# Side-chain swaps in a nanobody against an RNase H type-1 domain-containing protein

The target, an RNase H type-1 domain-containing protein from Clostridium symbiosum: MYEVEIRIGANANKYWGKMQFEAKNQIHKKEIEGERSASKQSNTLEALICCLKALNKPCMLSIYSTEDYIISAFQQGWLQNWQKNNWKNSQGNTIRNAEQWKELWELLKPHSRRVMKGD

The starting nanobody, numbered sequentially along its chain: EVQLLESGGGEVQPGGSLRLSCAASGFTFSINIFSWYRQAPGKQREWVSVIFPDGEAFYAESVKGRFTISRDNAKNTLYLQMSSLRAEDTAVYYCAKRKDRFSGISKKYWGQGTLVTVKP

Every gain, loss or lack of change described here, like every structure, is computed rather than measured.

## F52W, D54Y and G104T

What happens when the binder takes F52W and D54Y in CDR2, plus G104T in CDR3?

Predicted affinity decreases, so the starting design stays. Binder F52 lies against target M60, R114 and M116, binder D54 forms a salt bridge with that arginine, and binder G104 grazes target E5 and R7. The candidate has no reliable pose. Crowding or the lost charge could be responsible, but the swaps cannot be separated.

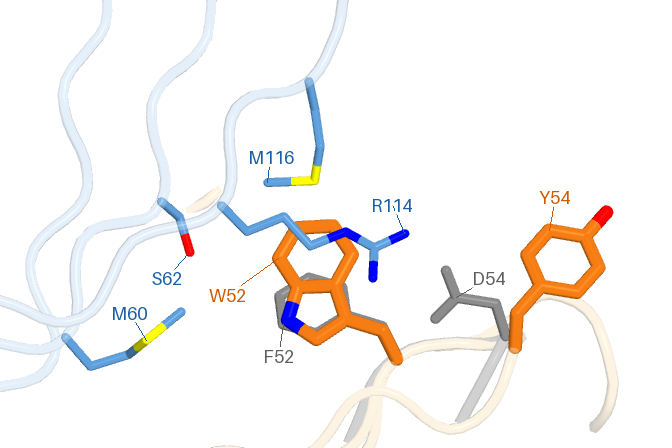
F52W and D54Y overlaid on the earlier pose near target M60, R114 and M116, with old side chains gray, new ones orange and target residues blue. Dashes in these pictures mark polar contacts in a single prediction; the text goes by what most predictions agree on, which may be fewer bonds.

## F102K

How does F102K, trading a ring for a positive charge in CDR3, fare?

It is predicted to bind better and is carried forward. The backbone of binder F102 hydrogen-bonds to target R7, whereas the lysine has no steady partner. The contacts do not explain the gain.

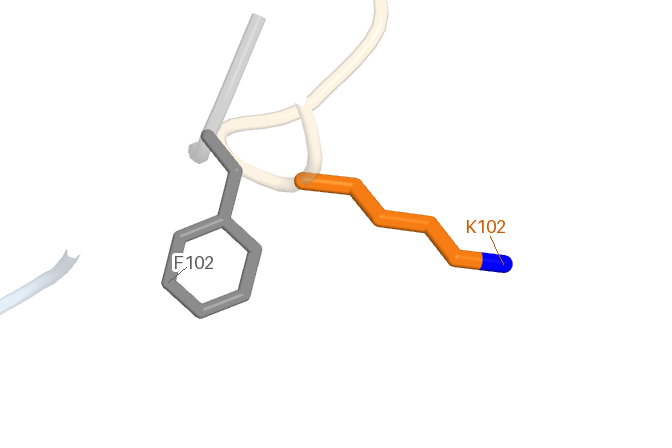
F102K, with the old binder overlaid on the new pose.

## E56Y

What does E56Y in CDR2 do?

It comes out far behind the best design so far in the prediction. Binder E56 joins D54 in making salt bridges to target R114, and with tyrosine the model cannot place the binder confidently. A neutral ring is probably a poor substitute for that negative charge.

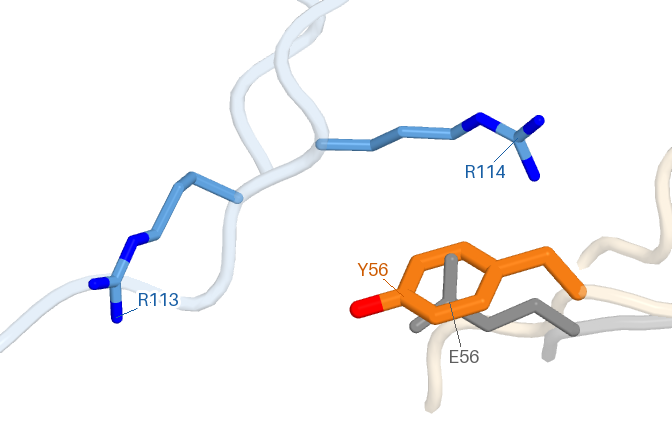
E56Y beside target R113 and R114.

## D54G, G104P and I105L

What follows from D54G in CDR2 with G104P and I105L in CDR3?

The candidate is far less likely to bind, by the model, and its pose is uncertain. Glycine removes the salt bridge from binder D54 to target R114. Proline restricts a backbone that skims target E5, R7 and Q20, and leucine reshapes a side chain resting on target K29. Any of these could contribute.

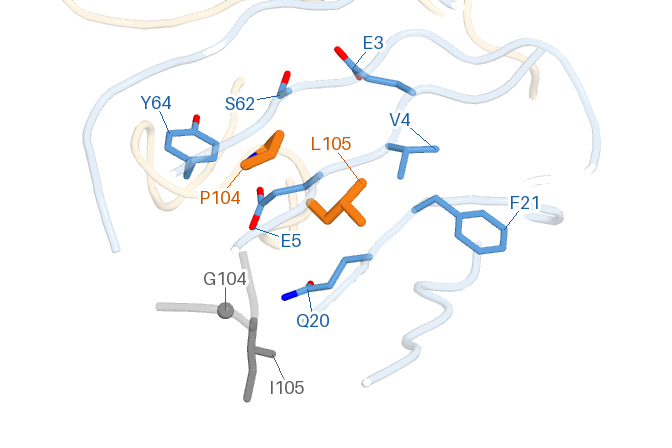
I105L and G104P overlaid on the earlier pose near target E3, E5, Q20 and F21.

## S35T, F58L and R98Y

How do S35T, F58L and R98Y, one in each CDR, act together?

Predicted affinity decreases sharply, leaving no dependable pose. In the best design so far, target E3 takes a hydrogen bond from binder S35 and a salt bridge from binder R98, which also hydrogen-bonds to target S62 and Y64. Binder F58 covers target M60, S112 and R114. Both polar bonding and packing are at stake, so no single swap takes the blame.

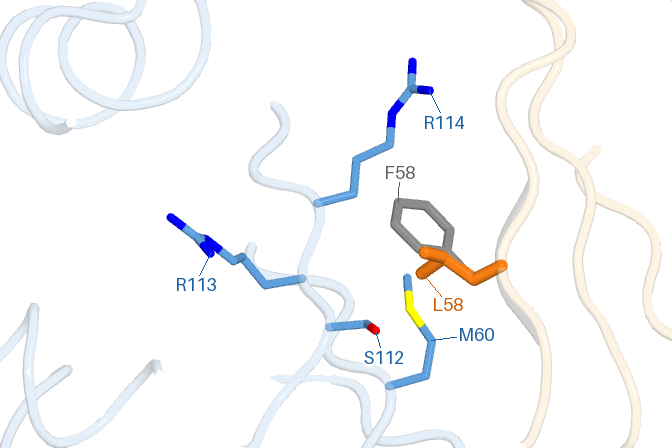
F58L overlaid on the earlier pose near target M60, S112, R113 and R114.

## F58V

Where does F58V in CDR2 leave the binder?

It falls far behind in the prediction. The ring of binder F58 spreads over target M60, S112 and R114, while the valine candidate finds no convincing placement. Valine is hydrophobic too, but is probably too small to cover that surface.

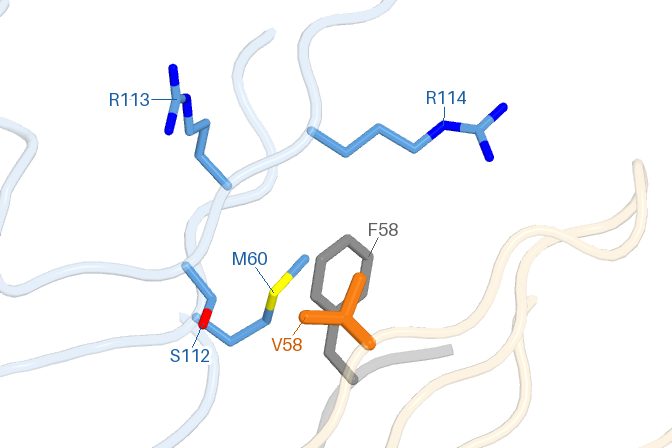
F58V beside target M60, S112, R113 and R114.

## F58L

What about F58L on its own?

This too is predicted to bind far worse, again without a reliable pose. Leucine reaches further than valine, so the shared result suggests that target M60 and R114 favor a flat aromatic face, a common partner for methionine and arginine. The binder keeps F58.

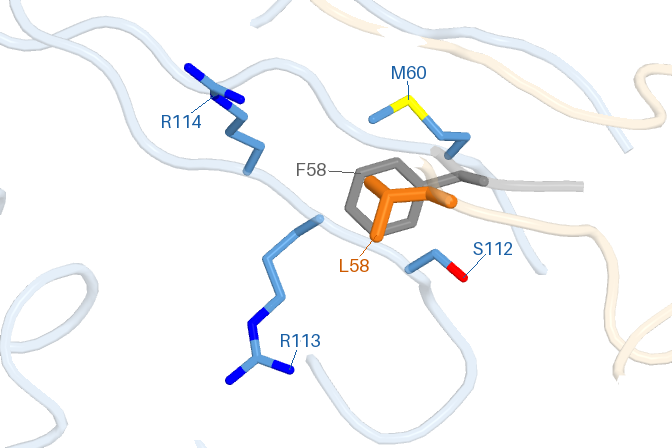
F58L beside target M60, S112, R113 and R114.

## I105A

What is the effect of shortening a CDR3 side chain with I105A?

Predicted affinity drops steeply. Binder I105 leans on target K29, and the alanine candidate cannot be placed with confidence. The loop may need more hydrophobic bulk here than a methyl group supplies.

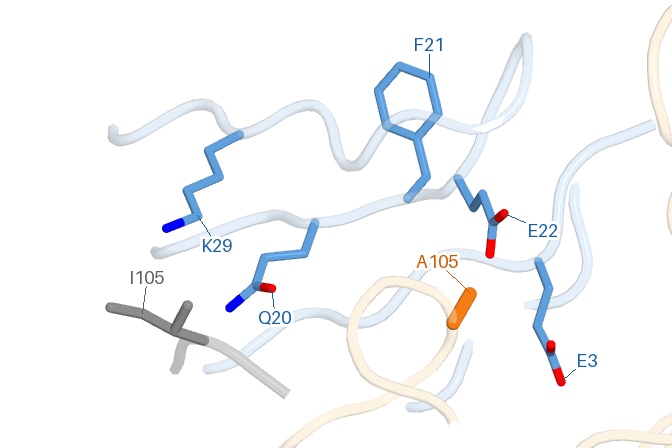
I105A overlaid on the earlier pose near target Q20, F21 and K29.

## G104T

How does G104T in CDR3 fare alone?

It comes out ahead in the prediction and joins F102K in the best design so far. Glycine brushes target E5, R7 and Q20, and threonine only brushes the last two. Elsewhere, binder Y37 gains packing against target E3, and binder R98 against target E5. The benefit may therefore be indirect, through a shift in how the binder sits.

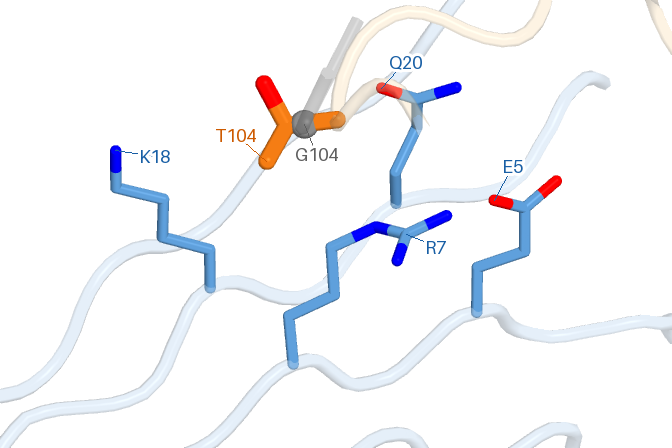
G104T beside target E5, R7, K18 and Q20.

## E56W

What does the model make of E56W in CDR2?

It rates the candidate far less likely to bind. The salt bridge from binder E56 to target R114 is no longer possible, and no trustworthy pose emerges. As with tyrosine, the likely cause is lost charge, added bulk or both.

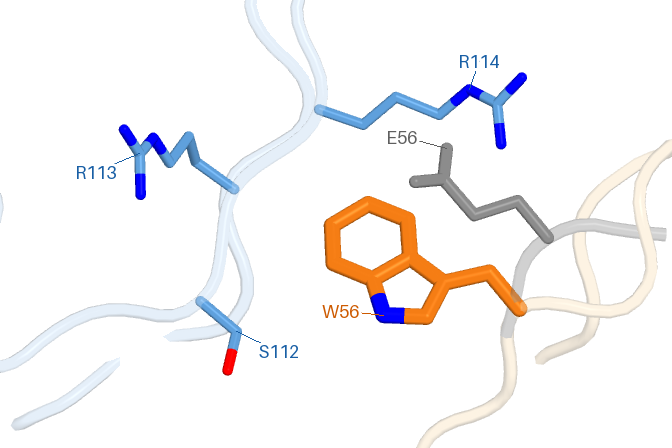
E56W beside target S112, R113 and R114.

## E56D, T104Q and K108Y

What happens with E56D in CDR2 alongside T104Q and K108Y in CDR3?

The candidate is predicted to bind far worse, and its placement is unresolved. Aspartate keeps the charge but has less reach toward target R114. Glutamine replaces a threonine in only light contact with target R7 and Q20. Binder K108 has a backbone hydrogen bond to target E22 and a salt bridge to target E3, and tyrosine cannot supply that bridge. Either charge pair could matter, but neither swap is isolated.

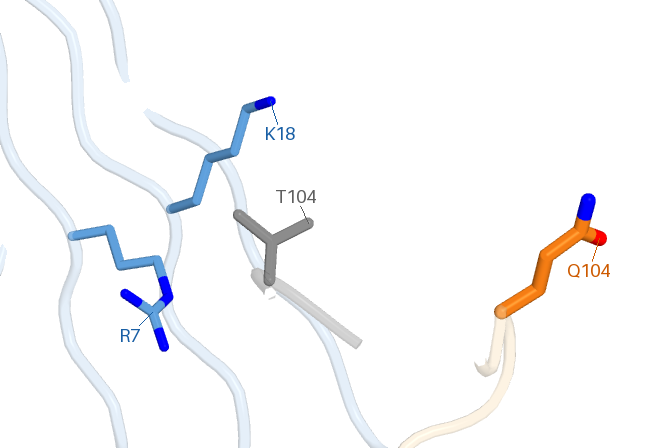
T104Q overlaid on the earlier pose near target R7 and K18.

## S103K, T104G and I105F

How do the neighboring CDR3 swaps S103K, T104G and I105F fare?

Predicted affinity increases greatly, and all three are carried forward. Binder S103 only grazes target R7, whereas the lysine rests against target D119. The restored glycine turns a light touch on target R7 into a backbone hydrogen bond. Binder I105, by now just skimming target Q20 and K29, gives way to a ring lying across target E5, R7, K18, M19 and Q20.

Some packing is lost, between binder R98 and target E5 and between binder K107 and target I27. Plausibly, flexible glycine lets the ring settle on the target's strands, where long polar side chains offer nonpolar stems. The credit, however, belongs to the combination.

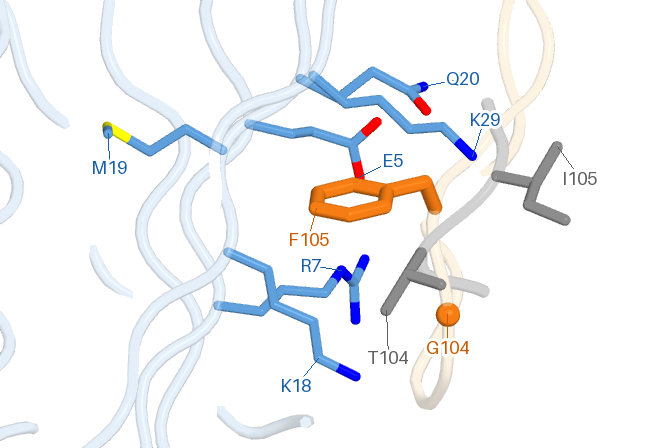
I105F and T104G beside target E5, R7, K18, M19 and Q20.

## F105V

What does F105V do in this revised CDR3?

It lands far behind the best design so far in the prediction. Of the broad patch under the phenylalanine, valine keeps only target Q20, and binder S106 loses its backbone hydrogen bond to target E5. The ring appears both to cover the strands and to position the adjacent backbone.

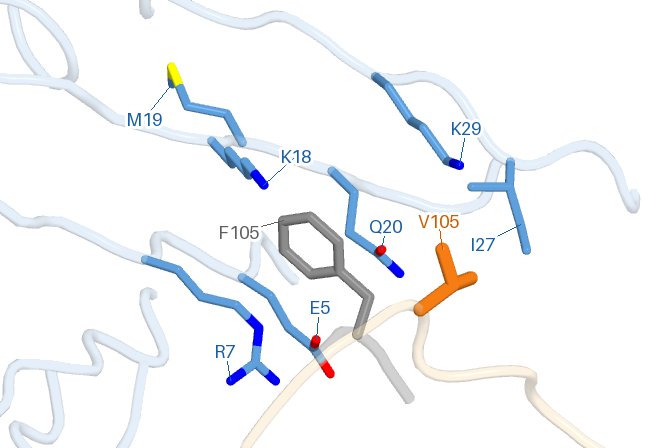
F105V beside target E5, R7, K18, M19 and Q20.

## V50E

What comes of adding a negative charge to CDR2 with V50E?

The candidate is much less likely to bind, by the model. Binder V50 sits against target E3 and M60. Glutamate loses the methionine contact and brings its charge close to target E3, which also loses its hydrogen bond from binder S35. Repulsion between the two acids is the likely cause.

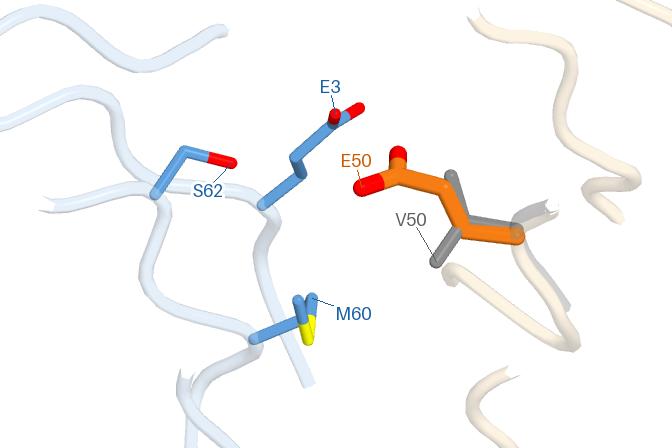
V50E beside target E3, M60 and S62.

## F105Y

How does F105Y, adding a hydroxyl to the CDR3 ring, compare?

It is predicted to bind worse. Tyrosine keeps target M19 and Q20 but leaves target E5, R7 and K18 for K29, and the backbone bond from binder S106 to target E5 disappears. The hydroxyl may fit poorly where phenylalanine sits, displacing the ring.

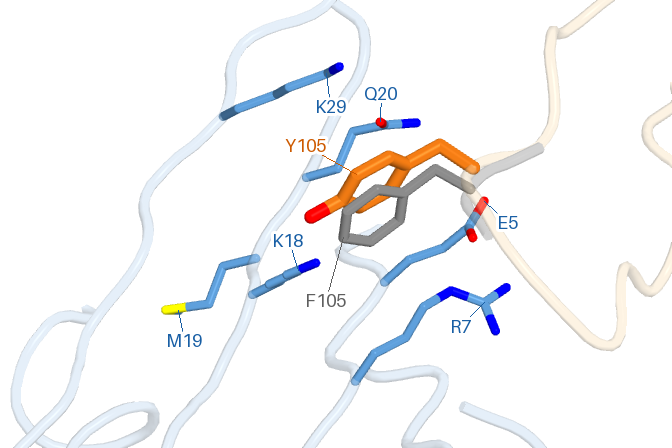
F105Y beside target E5, R7, K18, M19, Q20 and K29.

## R98L, K102R and K103S

What results from R98L, K102R and K103S, all in CDR3?

Predicted affinity decreases greatly, with no credible pose, and the swaps are dropped. Leucine cannot reproduce binder R98's salt bridge to target E3 or its hydrogen bond to target S62. Binder K102 bonds to target R7 and D119 through its backbone, which arginine could in principle retain, while serine shortens the side chain resting on target D119. Lost positive charge is a plausible cause, though the effects are entangled.

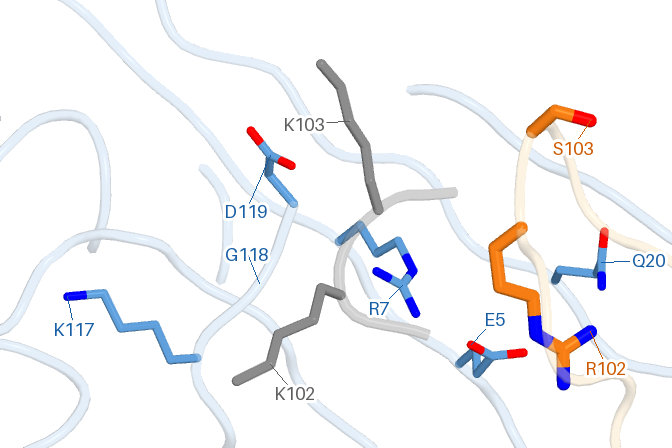
K102R and K103S overlaid on the earlier pose near target R7, K117, G118 and D119.

## The design with F102K, S103K and I105F

The best design overall carries F102K, S103K and I105F, with position 104 back at glycine, and is predicted to bind far better than the start.

Its sequence: EVQLLESGGGEVQPGGSLRLSCAASGFTFSINIFSWYRQAPGKQREWVSVIFPDGEAFYAESVKGRFTISRDNAKNTLYLQMSSLRAEDTAVYYCAKRKDRKKGFSKKYWGQGTLVTVKP

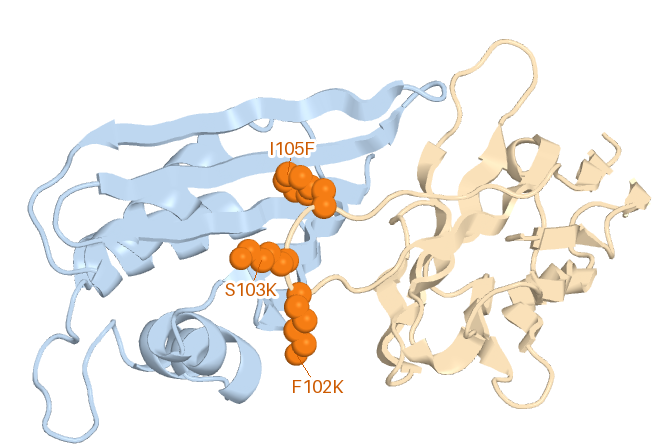
The final complex, with the target pale blue, the binder pale orange and the side chains from F102K, S103K and I105F as orange spheres.

## What this target wants from a binder

Around target M60 and R114, the predictions favor aromatic packing flanked by acids. Single swaps support phenylalanine at binder position 58 over smaller aliphatic residues, and glutamate at 56 over large rings. Binder F52 and D54 share this patch, but are changed only in combinations.

Around target E3, the modelled interface uses positive charges at binder R98 and K108, hydrogen bonds from binder S35 and Y37, and nonpolar packing from binder W47 and V50. The clearest thing to avoid here is an acid at binder position 50.

Across target E5, R7 and K18 to Q20, the predictions favor phenylalanine at binder position 105, with tyrosine behind and valine far behind. The favored loop leads into that ring through binder K102, K103 and G104, and makes many of its hydrogen bonds through the backbone. Position 104 is best judged with its neighbors, since threonine comes out ahead beside I105 while the top-ranked loop has glycine.